Nanobody designs against a BamE domain-containing protein

The target is an outer membrane protein assembly factor BamE domain-containing protein from Verrucomicrobiota, and the sequence used may be just one domain of it. The site lies mainly across its beta strands, with a few loop residues, and mixes hydrophobic, small polar and charged side chains. The binder is a 118-residue nanobody (VHH). All structures and binding outcomes here are computational predictions, not measurements.

Target sequence: MMKAGRLQCVWLALGALLFSCTGERLTPANVDQVTEGMSKKQVESILGPPTSVETKDFMLLKRTTYVYRQSNGTVTVLFKDDKVAAKSSTLPPK

Starting nanobody: QVKLEESGGGLVQAGGSLRLSCAASGSISRLFLMGWFRQAPGKEREFVADIFMGSDKTYYADSVKGRFTIYRDNYKNTVYLQMNSLKPEDTAVYYCNALLIDSPDDYWGQGTQVTVSS

Here is the predicted structure of the unmutated complex.
């Protein structure tokens, strides 16, 4: 039985602890920090890597959607021309 | 499933105005974004304007800024495109578009024709 350390996200599956960091940064408080105009790197610094990424290039609009899926909710961050344009969250408040 | 039904297209002289409507029905509780694209013959479908269903924040293609206004009805999931100062180059089929929360694919209407004569 082990505590997850802050740096132990990827390679401790060999009978040692390795836990995903995905849920640690996806909190209502961190979602509130994501604001319009932020870059993809800034969002990933706040929320961690997304569960899925979709990019669609229309004429006159590049649209990228980051989706963060958890058992208790989903956070979606939409980018237009690589800057945050909107977000939506179904995470419960804590 | 979301269904989108456009209306309000027609023939108008240059300098005139039209208002397009797009009514969403079906599984509408997950609507995130609605908007308008247009396609002229022989061209690719291009972005015109959209609106976020939560914040009502809007975004416009440069060619329509100041002439077109997108807005929605708070009571209904209906989005409008007010098109003023229409030009012949605005002639196209206008398509309503919707994106749901965590959907990988867009939903599209059947389109409504706008024809602007000189």
């Amino acid at each position: 039985m082990m505590k997850a350390g802050r740096l132990q996200c990827v390679w401790l599956a060999l009978g040692a602890l390795l836990f995903s960091c995905t849920g640690e940064r996806l909190t209502p408080a961190n979602v509130d920090q994501v604001t319009e105009g932020m870059s993809k790197k800034q969002v990933e610094s706040i929320l961690g890597p997304p569960t899925s990424v979709e990019t669609k290039d229309f004429m006159l609009l590049k649209r990228t959607t980051y989706v963060y899926r958890q058992s208790n909710g989903t956070v979606t961050v939409l980018f237009k021309d690589d800057k945050v344009a909107a977000k939506s969250s179904t995470l419960p408040p804590k | 499933q979301v269904k989108l039904e456009e209306s309000g297209g027609g023939l108008v002289q240059a300098g005139g105005s039209l208002r397009l409507s797009c009514a969403a029905s079906g599984s509408i509780s997950r609507l995130f974004l609605m908007g308008w694209f247009r396609q002229a013959p022989g061209k690719e479908r291009e972005f015109v304007a959209d609106i976020f269903m939560g914040s009502d924040k809007t975004y416009y293609a440069d060619s329509v800024k100041g002439r077109f206004t997108i807005y929605r009805d708070n009571y209904k999931n209906t989005v409008y495109l007010q098109m003023n100062s229409l030009k012949p180059e605005d002639t196209a089929v206008y398509y309503c578009n919707a994106l749901l929360i965590d959907s990988p694919d867009d939903y599209w209407g059947q389109g409504t024709q706008v024809t602007v004569s000189s």

Residues are numbered sequentially along each chain, with no antibody numbering scheme. At the start, the nanobody's CDR1 and CDR2 face the target's strand residues from Thr76 to Ser88, CDR3 reaches toward Lys56, Arg63 and Arg69, and the framework lies against Phe58 through Leu61. All mutations are in the nanobody. Each design is built on and compared with the current lead, initially the starting sequence.

Design 1. G54S adds a small polar side chain in CDR2, where Gly54 has no consistent contact with the target. The design scores about level with the current lead. Ser54 finds no lasting partner either, which probably explains the lack of effect, and glycine stays.

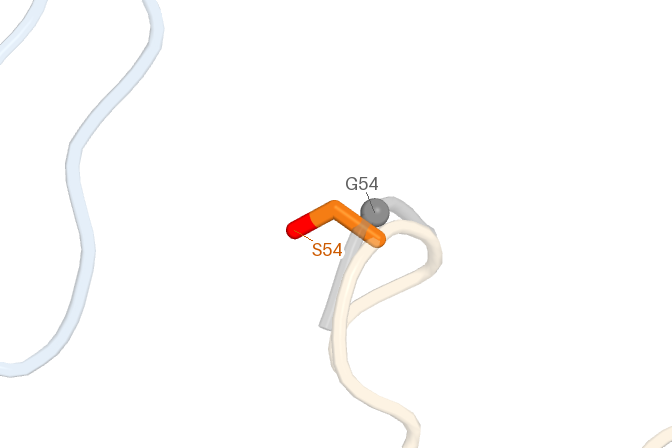
G54S, with no target residue near enough to draw; close-ups show the old side chain in gray, the new one in orange and target residues in blue. In every panel, a dashed line is a polar contact in that particular model; the text follows the consensus of the predictions, so the two can differ.

Design 2. F32H replaces a CDR1 phenylalanine that lies against the target's Thr76, Leu78, Ala86, Lys87 and Ser88. This design comes out far behind in the prediction. The model cannot place it reliably, so there are no new contacts to read. Histidine is smaller and more polar, and likely makes a poor cover for the nonpolar surface around Leu78 and Ala86.

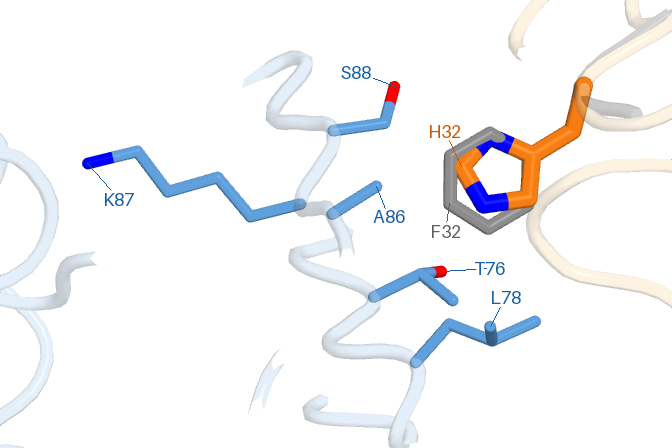
F32H, overlaid on the current lead's pose, with target Thr76, Leu78, Ala86, Lys87 and Ser88.

Design 3. F52W+Y59A changes two CDR2 residues. Phe52 rests on the target's Leu78, Lys80, Ala85 and Ala86, while Tyr59 touches Lys80 and hydrogen-bonds to Asp81. The prediction shows essentially no change. Trp52 contacts Ala86 and Lys87 and hydrogen-bonds to the Lys87 backbone, while Ala59 only grazes Lys80. Elsewhere the binder gains contacts with Leu78, Leu61 and Val67, but its Pro104 loses a backbone hydrogen bond to the target's Lys56. Gains and losses may cancel, and neither mutation is kept.

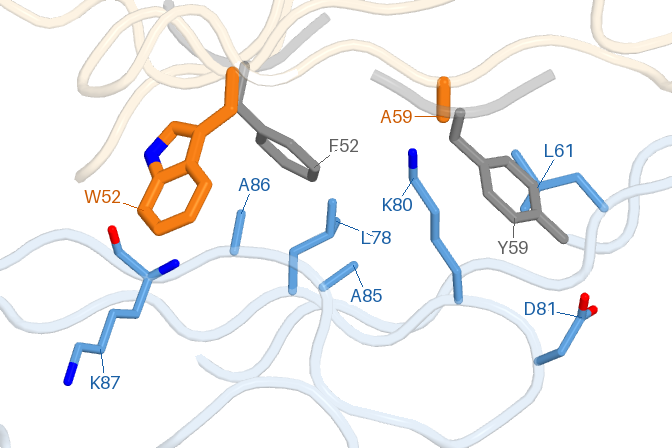
F52W+Y59A with target Leu61, Leu78, Lys80, Asp81, Ala85, Ala86 and Lys87.

Design 4. F32Y adds a hydroxyl to the ring that covers the target's Thr76, Leu78 and Ala86 through Ser88. The result is a much poorer predicted binder, with no dependable placement on the target. Since tyrosine keeps the ring, aromatic character alone seems insufficient. The site may lack room for the hydroxyl, or bury it without a partner.

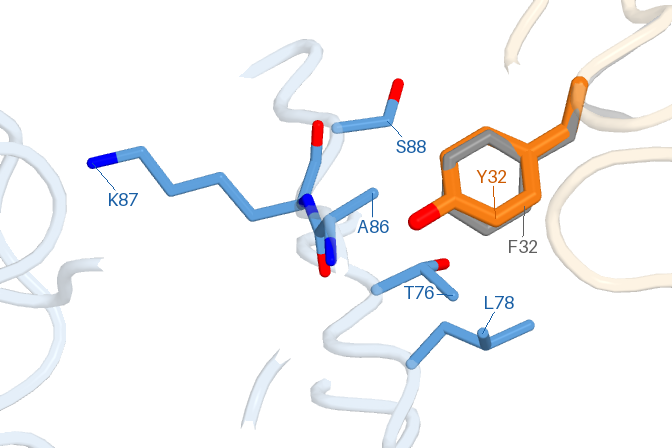
F32Y, overlaid on the current lead's pose, beside target Thr76, Leu78, Ala86, Lys87 and Ser88.

Design 5. F52Y adds a hydroxyl to Phe52, which contacts the target's Leu78, Lys80, Ala85 and Ala86. It scores about the same as the current lead. Tyr52 keeps the leucine and alanine contacts and hydrogen-bonds to Lys80. A bond to a flexible lysine may do little more than replace one with water. Phe52 is retained.

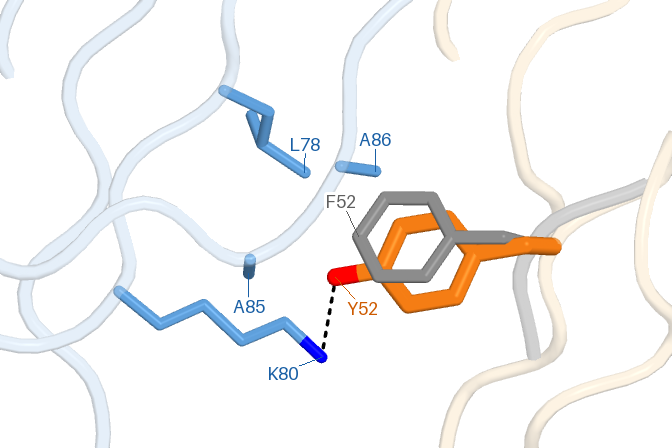
F52Y with target Leu78, Lys80, Ala85 and Ala86.

Design 6. Y59F removes the hydroxyl from Tyr59, which leans on the target's Lys80 and hydrogen-bonds to Asp81. The prediction puts the two designs roughly even. Phe59 still meets Lys80, but the Asp81 bond is gone, as is the backbone bond from binder Pro104 to target Lys56. Neither bond appears essential, and the current lead stands.

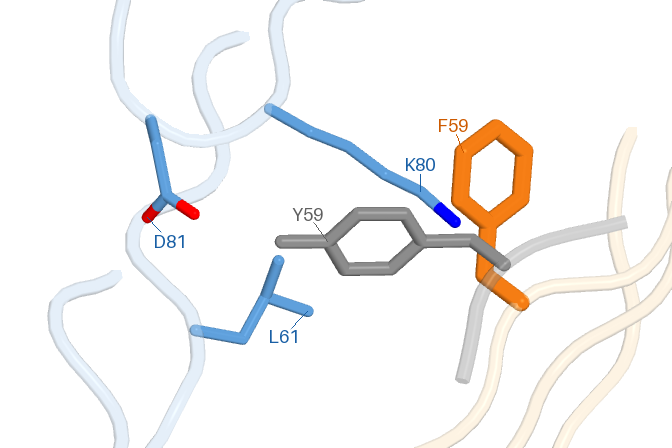
Y59F with target Leu61, Lys80 and Asp81.

Design 7. L33N puts a short amide in place of Leu33, a CDR1 residue that only brushes the target's Arg63 and Leu78. The design scores far below the current lead and cannot be positioned with confidence. Such light contacts do not explain so large a drop. Asparagine may unsettle the loop beside the binder's Phe32, or bring a polar group to a spot where it reaches no partner.

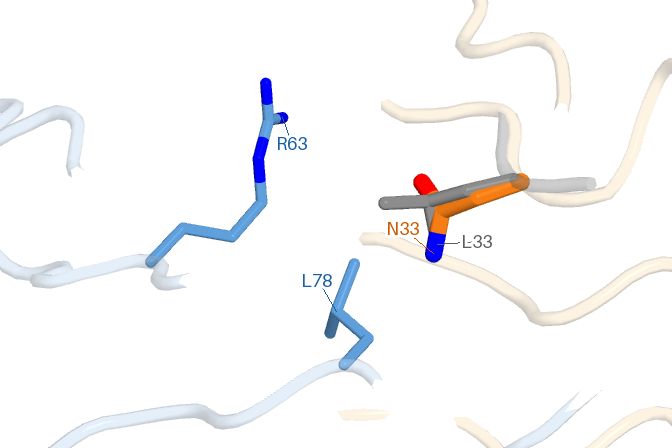
L33N, overlaid on the current lead's pose, near target Arg63 and Leu78.

Design 8. F52I swaps the ring lying on the target's Leu78, Lys80, Ala85 and Ala86 for a smaller, branched side chain. This one comes out ahead in the prediction and becomes the current lead. Ile52 touches only Ala86, so added contact is not the reason. A compact residue may let the neighboring loops settle more comfortably than the aromatic rings do, though the contacts do not establish this.

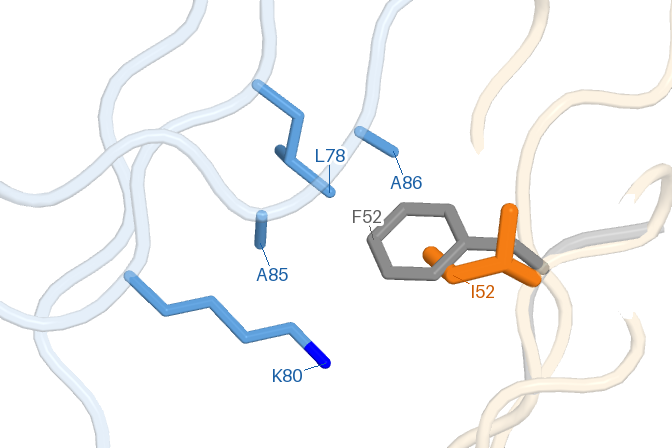
F52I with target Leu78, Lys80, Ala85 and Ala86.

Design 9. Y59M substitutes a flexible, nonpolar chain for Tyr59, which in the current lead contacts just the target's Lys80. Predicted binding is about unchanged. Met59 makes the same contact, suggesting that the lysine's hydrocarbon stem accepts a chain as readily as a ring. The mutation is not adopted here.

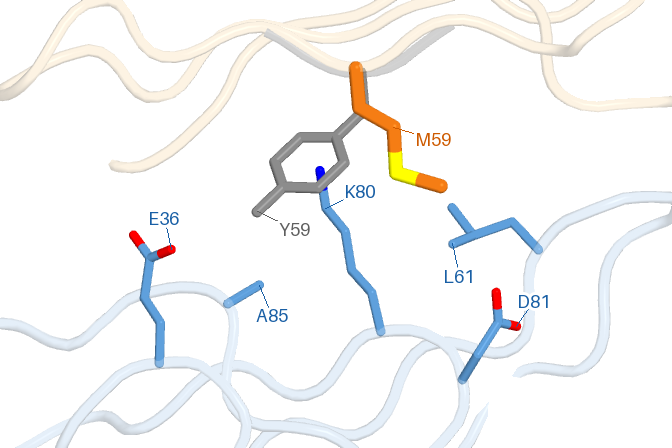
Y59M with target Glu36, Leu61, Lys80, Asp81 and Ala85.

Design 10. F32E+I101N makes two hydrophobic positions polar. Phe32 covers the target's Thr76, Leu78 and Ala86 through Ser88, and Ile101 in CDR3 touches Ser88 and forms a backbone hydrogen bond to Thr76. The pair falls far behind in the prediction, leaving the binding arrangement uncertain. A charge on that largely nonpolar patch is a plausible cause, given the other Phe32 replacements, but the effect of I101N cannot be separated out.

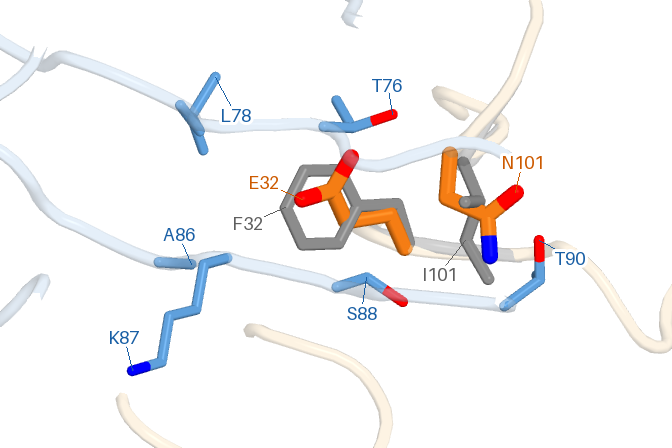
F32E+I101N, overlaid on the current lead's pose, with target Thr76, Leu78, Ala86, Lys87, Ser88 and Thr90.

Design 11. L33Q places glutamine where Leu33 makes glancing contact with the target's Arg63, Leu78 and Lys80. The design scores on a par with the current lead, so leucine stays. Gln33 hydrogen-bonds to Lys80, and binder Leu99 gains contact with Arg63. Meanwhile binder Lys57 loses its packing against target Glu36, and binder Asn97 loses a hydrogen bond to Arg63. Polarity is evidently tolerated at position 33, perhaps because glutamine is long enough to reach a partner that asparagine cannot.

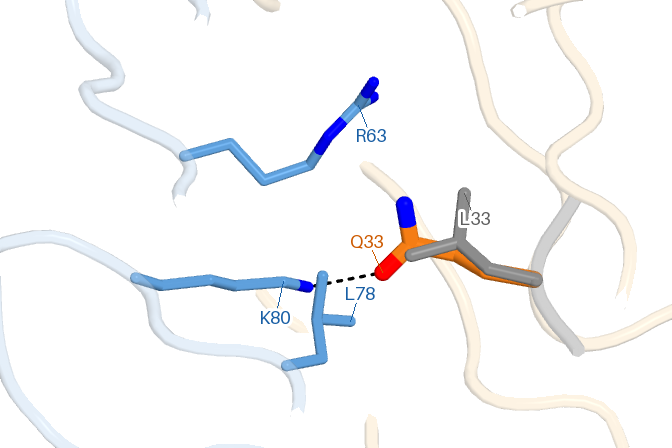
L33Q with target Arg63, Leu78 and Lys80.

Design 12. I101H+D102L alters adjacent CDR3 residues. Ile101 contacts the target's Ser88 and bonds through its backbone to Thr76, while Asp102 has a backbone hydrogen bond to Arg69. The design is neither a better nor a poorer predicted binder. His101 touches and hydrogen-bonds to Ser88, and Leu102 spreads over Thr74, Ser88, Ser89 and Thr90. Binder Asp50 gains a salt bridge to Arg63, and binder Leu99 meets Arg63 and Leu78. Both earlier backbone bonds disappear, possibly offsetting these gains, and the pair is set aside.

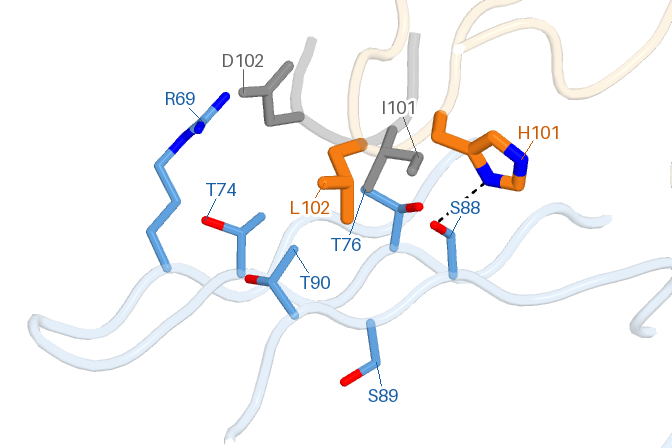
I101H+D102L with target Arg69, Thr74, Thr76, Ser88, Ser89 and Thr90.

Design 13. L33Y installs a large aromatic side chain where Leu33 skims the target's Arg63, Leu78 and Lys80. It scores above the current lead and takes its place, with Ile52 carried along. Tyr33 lies against Arg63 and Leu78 and hydrogen-bonds to Arg63. The binder's Arg45 adds a backbone-to-backbone bond with target Met59, and its Leu99 and Pro104 gain contact with Arg63 and Thr65, respectively, although its Tyr59 eases away from Lys80. The ring probably fills space that leucine leaves open, while offering a polar tip suited to arginine.

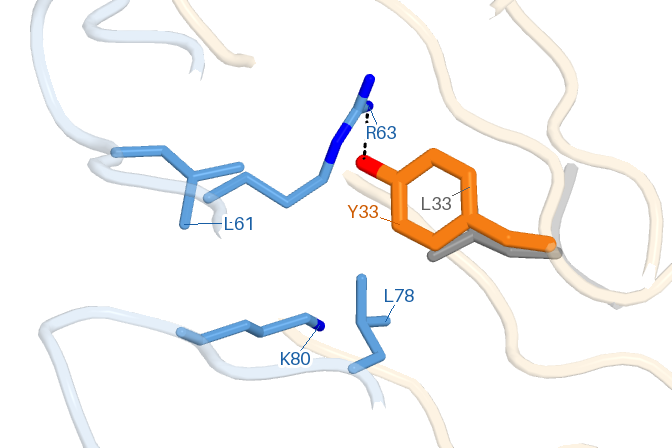
L33Y with target Leu61, Arg63, Leu78 and Lys80.

Design 14. I52F+S103G restores the original ring in CDR2 and removes a side chain in CDR3. Ile52 touches the target's Ala86, and Ser103 lies at the fringe of Thr65, Val67 and Arg69. The prediction barely moves. Phe52 regains Leu78, Lys80 and Ala85, and Gly103 remains marginal. Binder Tyr59 picks up Lys80 and a hydrogen bond to target Glu36, while binder Lys57 loses its packing there. Isoleucine's advantage may depend on its surroundings, or S103G may compensate for its loss. The current lead keeps Ile52 and Ser103.

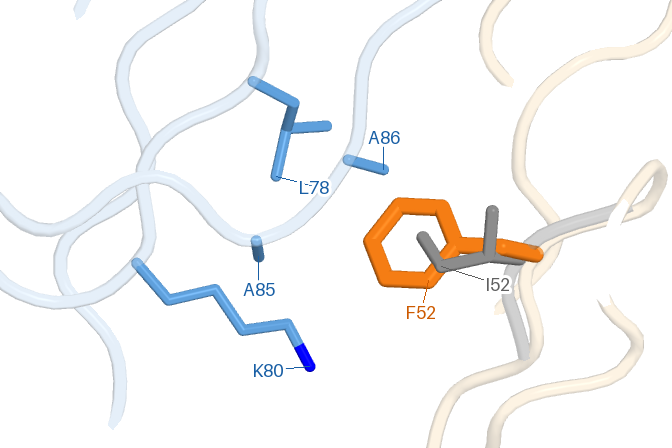
I52F with target Leu78, Lys80, Ala85 and Ala86.

Design 15. Y59M+D102G changes Tyr59, now only lightly touching the target's Lys80, and Asp102, whose backbone hydrogen-bonds to Arg69. The combination is a better predicted binder and becomes the current lead. Met59 settles against Lys80, and the Gly102 backbone bonds to both Arg69 and Thr76. Binder Ile101 gives up its own bond to Thr76, and Pro104 loses contact with target Glu54 and Thr65. Glycine's flexibility may help CDR3 fit the strands. Y59M alone was neutral on an earlier lead, but neither mutation is isolated on this one, so the credit belongs to the pair.

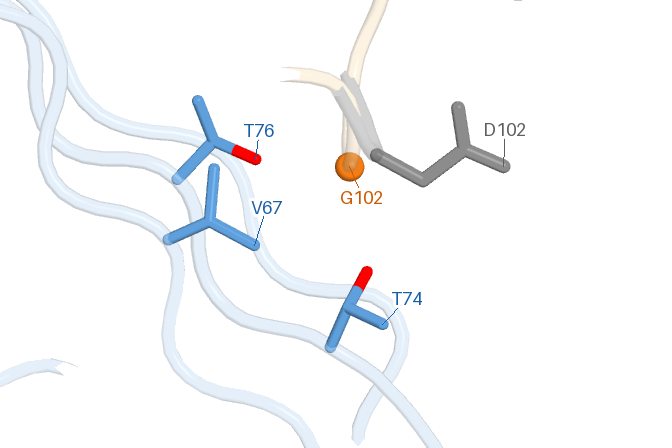
D102G with target Val67, Thr74 and Thr76.

Design 16. S103N enlarges Ser103, which makes faint contact with the target's Thr65, Val67 and Arg69. It scores much the same as the current lead. Asn103 only grazes Thr65 and Val67, while binder Asp105 gains a salt bridge to target Lys56. Position 103 seems too peripheral to matter much, and serine stays.

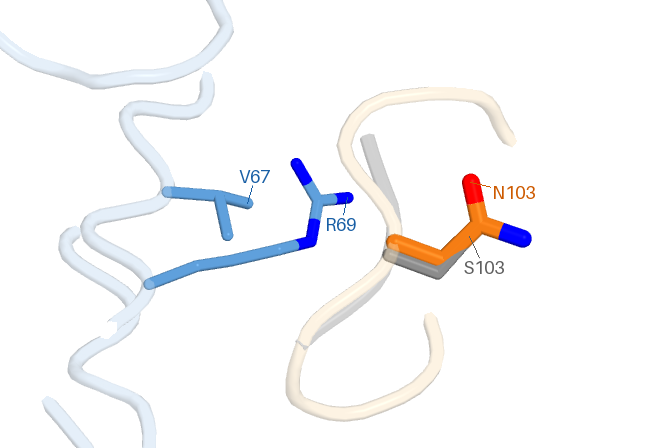
S103N with target Val67 and Arg69.

The best design overall is design 15, carrying L33Y+F52I+Y59M+D102G. It is a far better predicted binder than the starting nanobody, and its interface is modelled with confidence.

Final nanobody: QVKLEESGGGLVQAGGSLRLSCAASGSISRLFYMGWFRQAPGKEREFVADIIMGSDKTMYADSVKGRFTIYRDNYKNTVYLQMNSLKPEDTAVYYCNALLIGSPDDYWGQGTQVTVSS

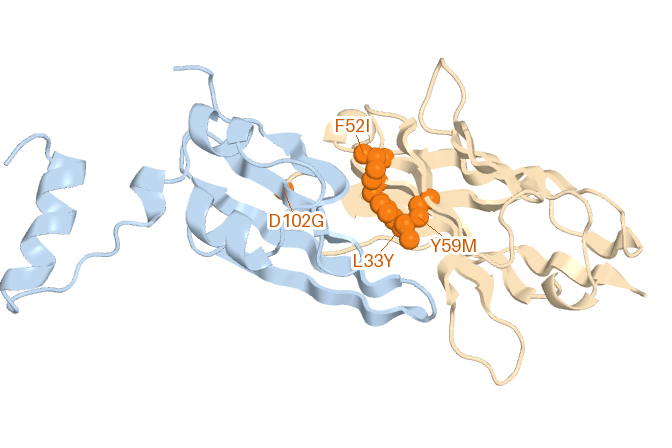
The final complex, with the target in pale blue, the binder in pale orange and side chains that differ from the start as orange spheres.

For this target, the predictions favor an interface centered on CDR1. Binder position 32 wants phenylalanine over the target's Thr76, Leu78 and Ala86 through Ser88. Position 33 does best with tyrosine, a large ring that spans Arg63 and Leu78. Compact, hydrophobic isoleucine suits position 52 beside Ala86, although its advantage may depend on context. Methionine at 59, against Lys80, and glycine at 102, with backbone bonds to Arg69 and Thr76, are favored together.

Other contacts support the final model but are untested by mutation. The binder's framework residues Phe37, Glu44 through Phe47 and Trp108 hold the target's Phe58 through Leu61, with hydrophobic packing and backbone bonds to its Met59. Salt bridges join binder Asp50 to target Lys80, binder Lys57 to target Glu36, and binder Asp106 to target Lys56 and Arg63.

The predictions argue against histidine, tyrosine and probably glutamate at binder position 32, and against asparagine at 33. They show little return from the small polar substitutions at 54 and 103. An extra hydrogen bond or salt bridge often leaves predicted binding unchanged, so the fit of a side chain appears to matter more than how many contacts it makes.